# Redesigning a nanobody against ribosomal protein uL10

The target is large ribosomal subunit protein uL10 from Clostridia.

Target sequence: MSKFQDQKKEVVAEIKNKLKDAQAFVLVDYKGISVAQDTEMRAAFRENNVEYKVYKNRLLKIALNDLGYTDFDSALVGSTAIALTKTDEINAPAKIIKEKSTAWKKLEMKCGMVEGKYFNTAECMALAAMPSRQGLITQIASLLIAPISGLARALNAVAEQKEA

Starting nanobody, numbered sequentially rather than by an antibody scheme: QVQLQESGGGLVQAGGSLRLSCAGSGRTDIIYRMAWFRQAPGKEREFVSSIRIGSGSTVYRDSVKGRFTIARDNAANAVYLQMNSLKPEDTAVYYCAAVIFGYRGDYWGQGTQVTVSS

Predicted structure:
Amino acid sequence: MSKFQDQKKEVVAEIKNKLKDAQAFVLVDYKGISVAQDTEMRAAFRENNVEYKVYKNRLLKIALNDLGYTDFDSALVGSTAIALTKTDEINAPAKIIKEKSTAWKKLEMKCGMVEGKYFNTAECMALAAMPSRQGLITQIASLLIAPISGLARALNAVAEQKEA
Amino acid sequence: QVQLQESGGGLVQAGGSLRLSCAGSGRTDIIYRMAWFRQAPGKEREFVSSIRIGSGSTVYRDSVKGRFTIARDNAANAVYLQMNSLKPEDTAVYYCAAVIFGYRGDYWGQGTQVTVSS
């Protein structure tokens, strides 16, 4: 096996380990941000216990596919970075990205994962807009307490009740 | 992709202890969280406890906190529920469940009966 293939396997393993431990992550398009903007964004991520990293799309795809995700495949094109958290502040990656995107008219949220579940762009934007971490954590925990066979229905029902 | 087998149920006196086991097979590397649920006759299935496989973080139903402990054994691909200070209201069929990354299916064991006599 070539030295390059060994190095790629190590990066894929690194990504898988981070994904397995993550409570939430967001994939973002960082095309067009300046060096100063990148520095400011990375400082905001560090202050909020969010890890931000750029990986080759193919390696990120391999890691996600191995965990059983196929929903991310179409997002893994162009300038893609991952922002992830291991903490209970599961909306922190999406919130920071939305704030910087609003300020800079750059930095596009693609999709993400919360508590093991794929979140599309709209769901990530909703997550970023939620006003209460405790209300969000309670909503997610309530869905994991419900019978696993009805999880998708439980997610929708709780969201509708919260909006009412 | 994932198969679950419960064991360890039985008849026990109030105040006693039981340890339930849930052995996983198949693609156990994609399991995100494992959980225990229980269902008494004529009642809805209810959550008991869960454990995040990666981090080891645990969640308990309030009525079992301090009495039940969920633990994982990554080497055996198994999860255990240690049930202490058992009460007659703990009588139920106990089900092991697994949630995989992506939530693309539900995986349940067959259940194991726990009966607590007064």
């Amino acid at each position: 096996m070539s030295k390059f293939q060994d190095q790629k396997k190590e990066v894929v393993a690194e990504i898988k380990n981070k994904l397995k431990d993550a409570q939430a992550f967001v994939l973002v398009d960082y095309k067009g941000i300046s060096v100063a903007q990148d520095t400011e964004m990375r400082a905001a991520f560090r202050e909020n216990n969010v890890e931000y990293k750029v990986y080759k799309n193919r390696l990120l795809k391999i890691a996600l596919n191995d965990l059983g995700y196929t929903d991310f495949d179409s997002a893994l094109v162009g300038s893609t970075a991952i922002a992830l958290t291991k903490t209970d502040e599961i909306n922190a990656p999406a919130k920071i990205i939305k704030e910087k995107s609003t300020a800079w008219k750059k930095l596009e949220m693609k999709c993400g994962m919360v508590e093991g579940k794929y979140f599309n762009t709209a769901e990530c934007m909703a997550l970023a807009a939620m006003p209460s971490r405790q209300g969000l954590i309670t909503q997610i925990a309530s869905l994991l307490i419900a019978p696993i066979s009805g999880l998708a229905r439980a997610l929708n029902a709780v969201a509708e009740q919260k909006e009412a | 992709q994932v198969q679950l087998q419960e064991s360890g149920g039985g008849l026990v006196q109030a105040g006693g202890s039981l340890r339930l086991s849930c052995a996983g097979s198949g693609r156990t590397d994609i399991i995100y969280r494992m959980a225990w649920f229980r269902q008494a006759p004529g009642k809805e299935r209810e959550f008991v406890s869960s454990i995040r496989i990666g981090s080891g973080s645990t969640v308990y139903r309030d009525s079992v906190k301090g009495r039940f402990t969920i633990a994982r054994d990554n080497a055996a691909n198994a999860v255990y529920l240690q049930m202490n200070s058992l009460k007659p209201e703990d009588t139920a069929v106990y089900y092991c469940a697994a949630v995989i990354f992506g939530y693309r299916g539900d995986y349940w064991g067959q259940g194991t009966q726990v009966t607590v006599s007064s």

Every structure here is predicted, and each binding outcome is computed from the modelled interface, not measured.

## Round 1: Y32R + F101Y

The starting nanobody is the first reference. Its Y32, in CDR1, hydrogen-bonds to target E115 and rests against E115 and G116. Its F101, in CDR3, lies against target K20, L67 and Y69. What happens with Y32R + F101Y?

Prediction: The design ranks far lower, and the reference stays. No reliable pose emerges, so contacts cannot explain the drop.

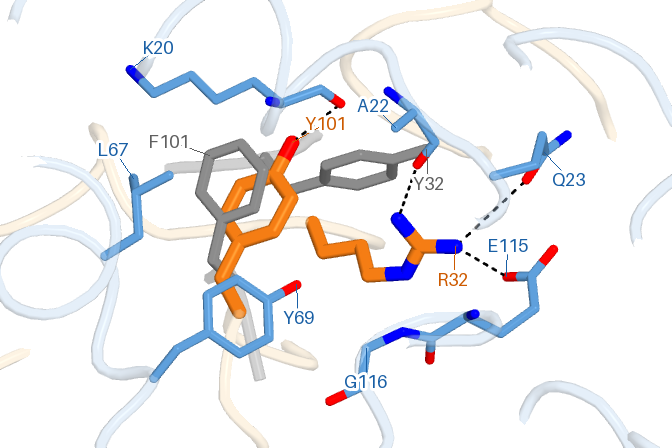
Y32R + F101Y near target K20, L67, Y69 and E115, with old side chains gray, new ones orange and target residues blue. The close-ups each come from a single predicted structure, whose polar contacts are dashed; the text follows the consensus of the predictions, so the two can differ.

## Round 2: Y32F + F101L

Y32F removes the hydroxyl facing target E115, while F101L puts a branched side chain in place of the ring beside target L67 and Y69. Does the interface tolerate this?

Prediction: The pair is predicted to be very harmful and is discarded. The binder's placement is again too uncertain to show why.

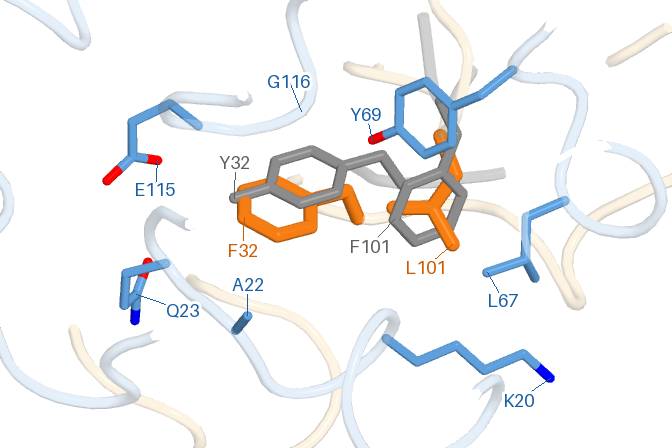
Y32F + F101L beside target K20, L67, Y69 and E115.

## Round 3: G54Y + F101Y

Binder G54, in CDR2, only grazes target K20 and D21, and binder F101 contacts target K20, L67 and Y69. What does tyrosine at both positions do?

Prediction: This design is predicted to bind better and becomes the reference. Y54 lies against target K20 and D21, and Y101 keeps the old ring's partners, although the pose shifts and binder G102 loses its hydrogen bond to target Y69. The added surface at position 54 may help, but neither substitution is tested alone here.

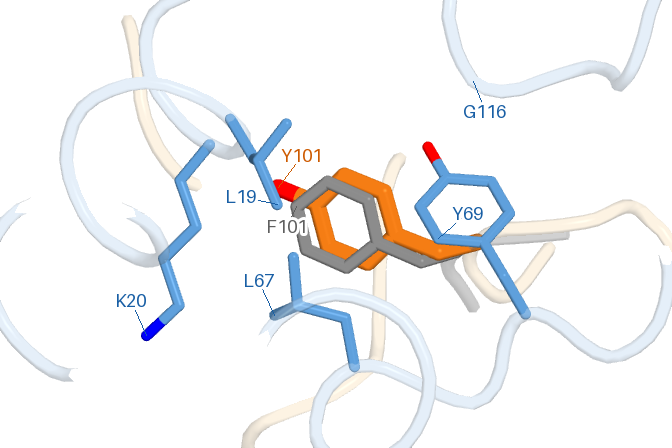
F101Y among target L19, K20, L67 and Y69.

## Round 4: Y32R + G102A

Binder Y32 now hydrogen-bonds to both the side chain and backbone of target E115. In CDR3, G102 shares a backbone hydrogen bond with target G116. How does Y32R + G102A fare?

Prediction: Predicted affinity increases, and both substitutions are carried forward. R32 forms a salt bridge with target E115, while A102 trades its backbone bond for packing against target G68 and Y69. In the adjusted pose, binder Y54 reaches target N17, and the backbone of binder Y101 bonds to target Y69.

Charge pairing and a snug methyl group plausibly contribute. Since R32 and Y101 also appear together in round 1, their value seems to depend on the surrounding residues.

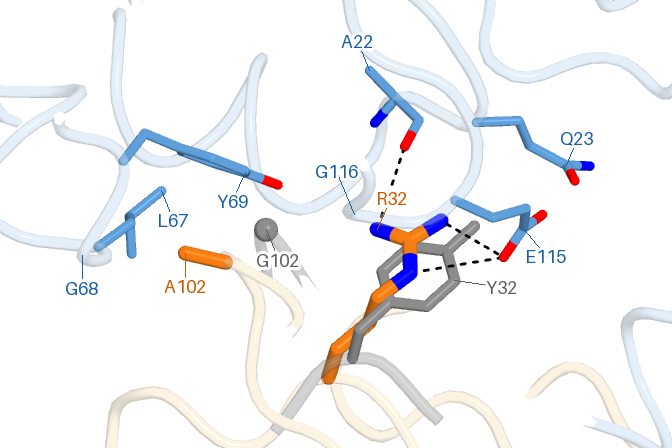
Y32R + G102A with target G68, Y69, E115 and G116.

## Round 5: R32A + A102G

Binder R32 pairs with target E115, and binder A102 sits against target G68 and Y69. What follows when R32A + A102G trims both?

Prediction: The design is predicted to bind much more weakly, so the reference stands. A32 has no lasting contact. Binder G102 regains its bond to target G116, and binder R52 takes over the salt bridge to E115, but these apparently cannot replace what is lost.

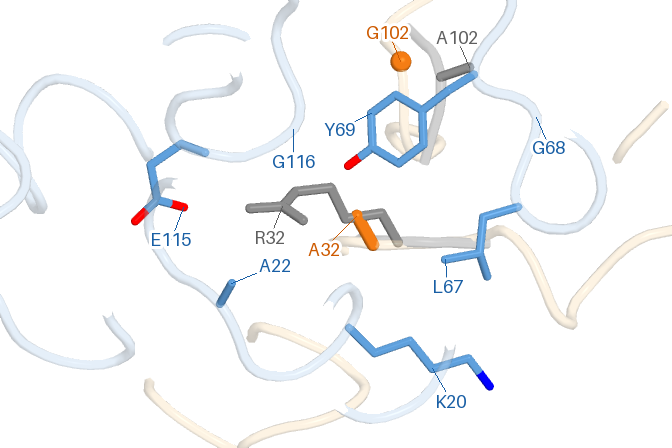
R32A + A102G near target G68, Y69, E115 and G116.

## Round 6: I30L + Y103I

In CDR1, I30 touches target L67. In CDR3, Y103 rests on target G116, with a hydrogen bond between their backbones. Where does I30L + Y103I rank?

Prediction: It ranks lower and is set aside. L30 still meets target L67, while I103 contacts target G116 and K117 without the backbone bond. That loss may matter, as may the loss of a hydrogen bond from binder R27 to target D66.

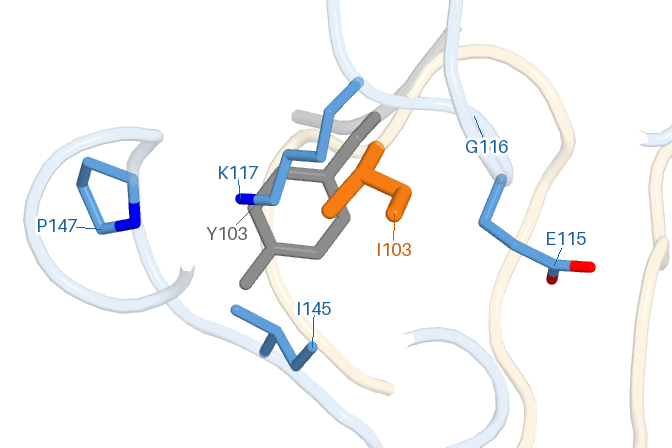
Y103I beside target E115, G116 and K117.

## Round 7: R52K + Y101F

R52, in CDR2, hydrogen-bonds to the backbone of target K20 and D21. Binder Y101 lies against target K20, L67 and Y69, its backbone bonding to Y69. Do two conservative substitutions, R52K + Y101F, matter?

Prediction: Predicted affinity decreases sharply, and neither is kept. K52 only brushes target Q23 and E115, and F101 keeps its packing but loses the hydrogen bond. Lysine probably cannot reproduce arginine's broad array of hydrogen-bond donors, though the two effects are not separated.

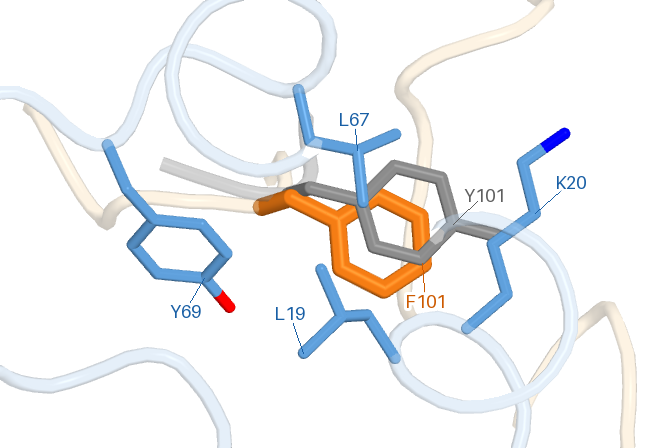
Y101F among target L19, K20, L67 and Y69.

## Round 8: Y54S

The ring of binder Y54 covers target N17, K20 and D21. What happens when Y54S keeps a hydroxyl but removes the ring?

Prediction: The serine design is predicted to bind worse, so Y54 stays. S54 hydrogen-bonds to the backbone of target K20 but gives up the wider packing. This single substitution suggests that covering the helix surface is worth more than that bond.

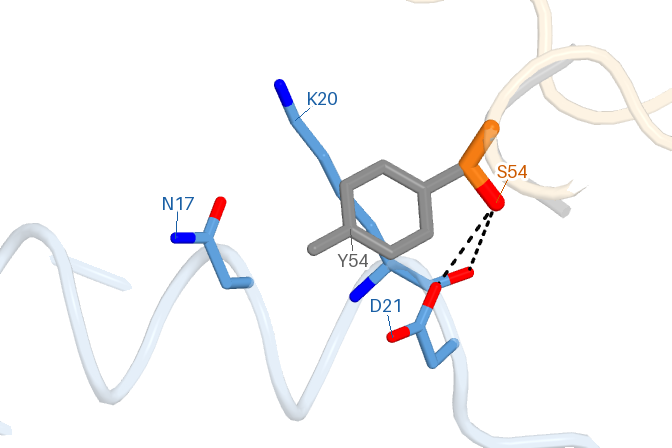
Y54S facing target N17, K20 and D21.

## Round 9: I100T

I100, in CDR3, has no persistent contact with the target. Does the smaller, more polar side chain of I100T make a difference?

Prediction: The substitution is predicted to be helpful and joins the reference. T100 makes no steady contact either, but the pose shifts so that binder D106 meets target I145 while framework F47 leaves it. The contacts do not clearly explain the gain, and an effect on loop shape is one possibility.

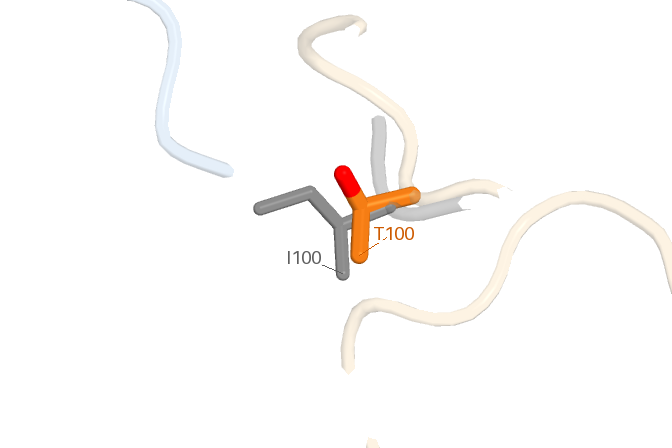
I100T, with no target residue close enough to be drawn.

## Round 10: V99F

V99, in CDR3, nestles against target L144. How does V99F, with its larger hydrophobic side chain, compare?

Prediction: It ranks far lower, and valine remains. F99 merely skims target I148, while binder I30 leaves target L67 and binder D106 leaves target I145. The ring may be too bulky for the reference pose.

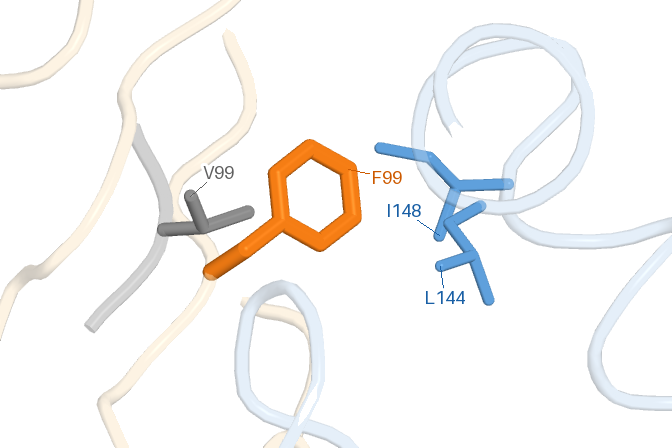
V99F near target L144 and I148.

## Round 11: R32G + Y54R

Binder R32 holds the salt bridge to target E115, and binder Y54 spans target N17, K20 and D21. What if R32G + Y54R removes one arginine and adds another?

Prediction: Much weaker binding is predicted, and the reference is unchanged. G32 has no stable contact. R54 forms a salt bridge with target D21 but also approaches the positively charged K20. This repulsion, together with the loss of binder Y103's backbone bond to target G116, may outweigh the new charge pairing.

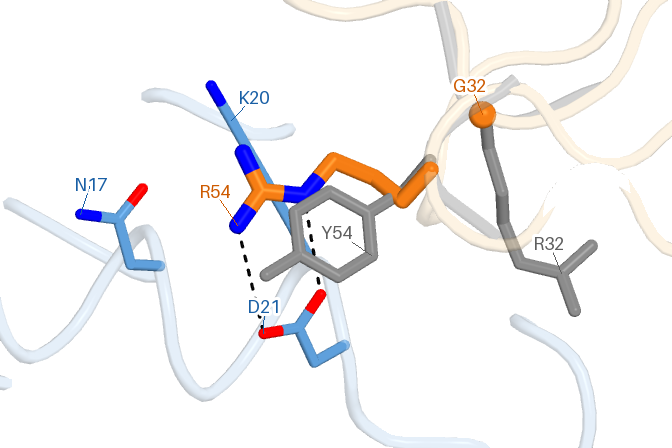
R32G + Y54R with target N17, K20 and D21, the old binder overlaid on the new pose.

## Round 12: R33Y + R52F

R33, in CDR1, leans on target L144, and binder R52 bonds to the backbone of target K20. Can the aromatic rings of R33Y + R52F serve here?

Prediction: The design is predicted to bind worse and is not kept. Y33 meets target L151 instead, F52 finds no steady partner, and binder R32 loses its salt bridge to target E115. Phenylalanine's side chain cannot donate a hydrogen bond, which may account for part of the decline.

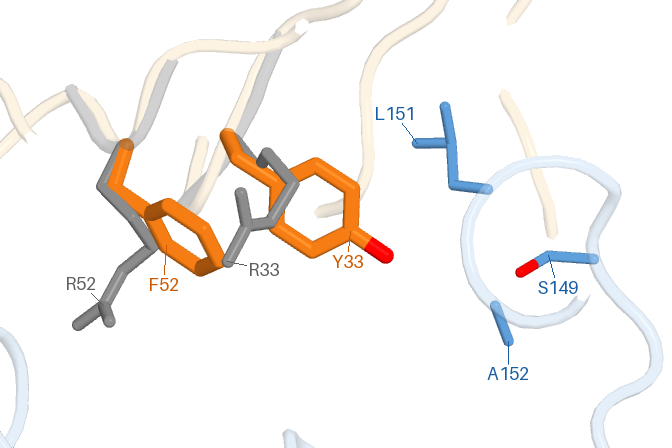
R33Y + R52F with target S149, L151 and A152, the old binder overlaid on the new pose.

## Round 13: R104Y + D106Q

In CDR3, R104 hydrogen-bonds to the backbone of target G68, and D106 touches target I145. What is the effect of R104Y + D106Q, which removes both charges?

Prediction: Predicted affinity decreases steeply, so the reference holds. Y104 hardly reaches target D71, and Q106 has no consistent contact. Losing both original contacts probably contributes, but the share of each is unknown.

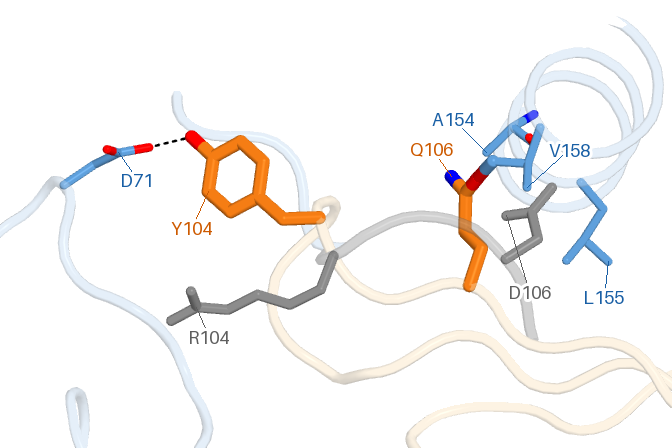
R104Y + D106Q with target D71, A154, L155 and V158, the old binder overlaid on the new pose.

## Round 14: R33H + V99L

Binder R33 and V99 both rest against target L144. How does the interface respond to R33H + V99L?

Prediction: The pair is predicted to be very harmful and is dropped. H33 contacts target L155, and L99 contacts target L151. As in round 10, a larger residue at position 99 accompanies a move off L144, suggesting that this spot needs a close fit, though R33H may also be responsible.

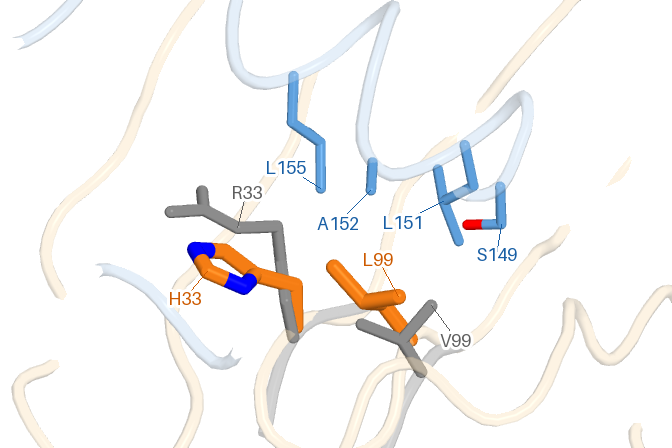
R33H + V99L with target S149, L151, A152 and L155, the old binder overlaid on the new pose.

## Round 15: A102M

The methyl group of binder A102 sits against target G68 and Y69. What does extending it through A102M do?

Prediction: The design ranks far lower, and alanine stays. M102 keeps both partners and adds target D71, but the pose shifts and binder Y103 loses target I148. The longer chain may push the loop out of position.

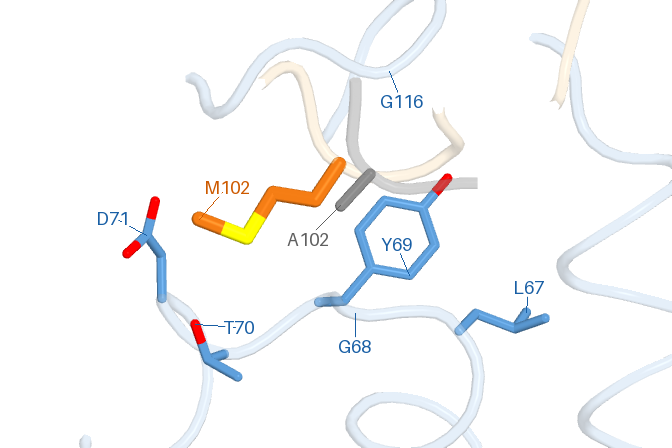
A102M beside target G68, Y69, T70 and D71.

## The resulting design

The best design overall comes from round 9 and carries Y32R + G54Y + I100T + F101Y + G102A. It ranks far higher than the start, and its interface is predicted with confidence.

Final sequence: QVQLQESGGGLVQAGGSLRLSCAGSGRTDIIRRMAWFRQAPGKEREFVSSIRIYSGSTVYRDSVKGRFTIARDNAANAVYLQMNSLKPEDTAVYYCAAVTYAYRGDYWGQGTQVTVSS

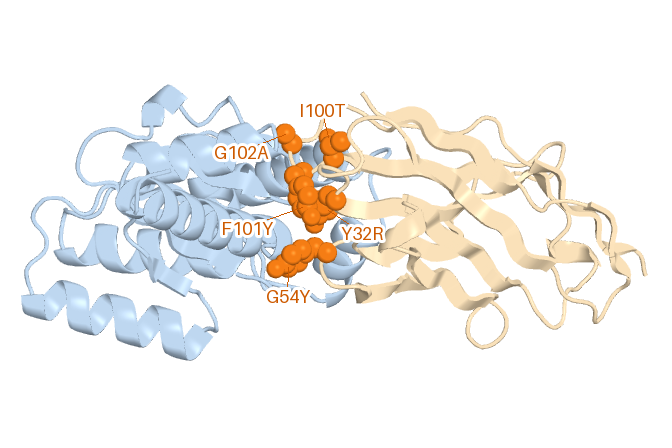
The final complex, with the target pale blue, the binder pale orange and the side chains that differ from the start as orange spheres.

## What this target wants from a binder

In CDR1, the predictions favor arginine at position 32, paired with target E115, at least alongside binder Y54 and A102. Binder I30 and R33 add packing against target L67 and L144, respectively. In CDR2, they favor arginine at 52, bonding to the backbone of target K20, and tyrosine at 54, covering target N17, K20 and D21.

In CDR3, the preferred pattern is a compact valine at 99 against target L144, threonine over isoleucine at 100, an aromatic ring at 101 against target K20, L67 and Y69, and a small alanine at 102. Binder Y103 and R104 hydrogen-bond to the target backbone at G116 and G68, while binder D106 joins framework F37 and W108 around target I145.

The predictions disfavor bulk at binder positions 99 and 102, and a small serine at 54. Replacing the arginines at 32, 33, 52 or 104 also ranks lower, although that evidence comes only from paired substitutions. Overall, they favor side chains that fit the existing pose, because a new salt bridge or hydrophobic contact often comes at the cost of contacts elsewhere.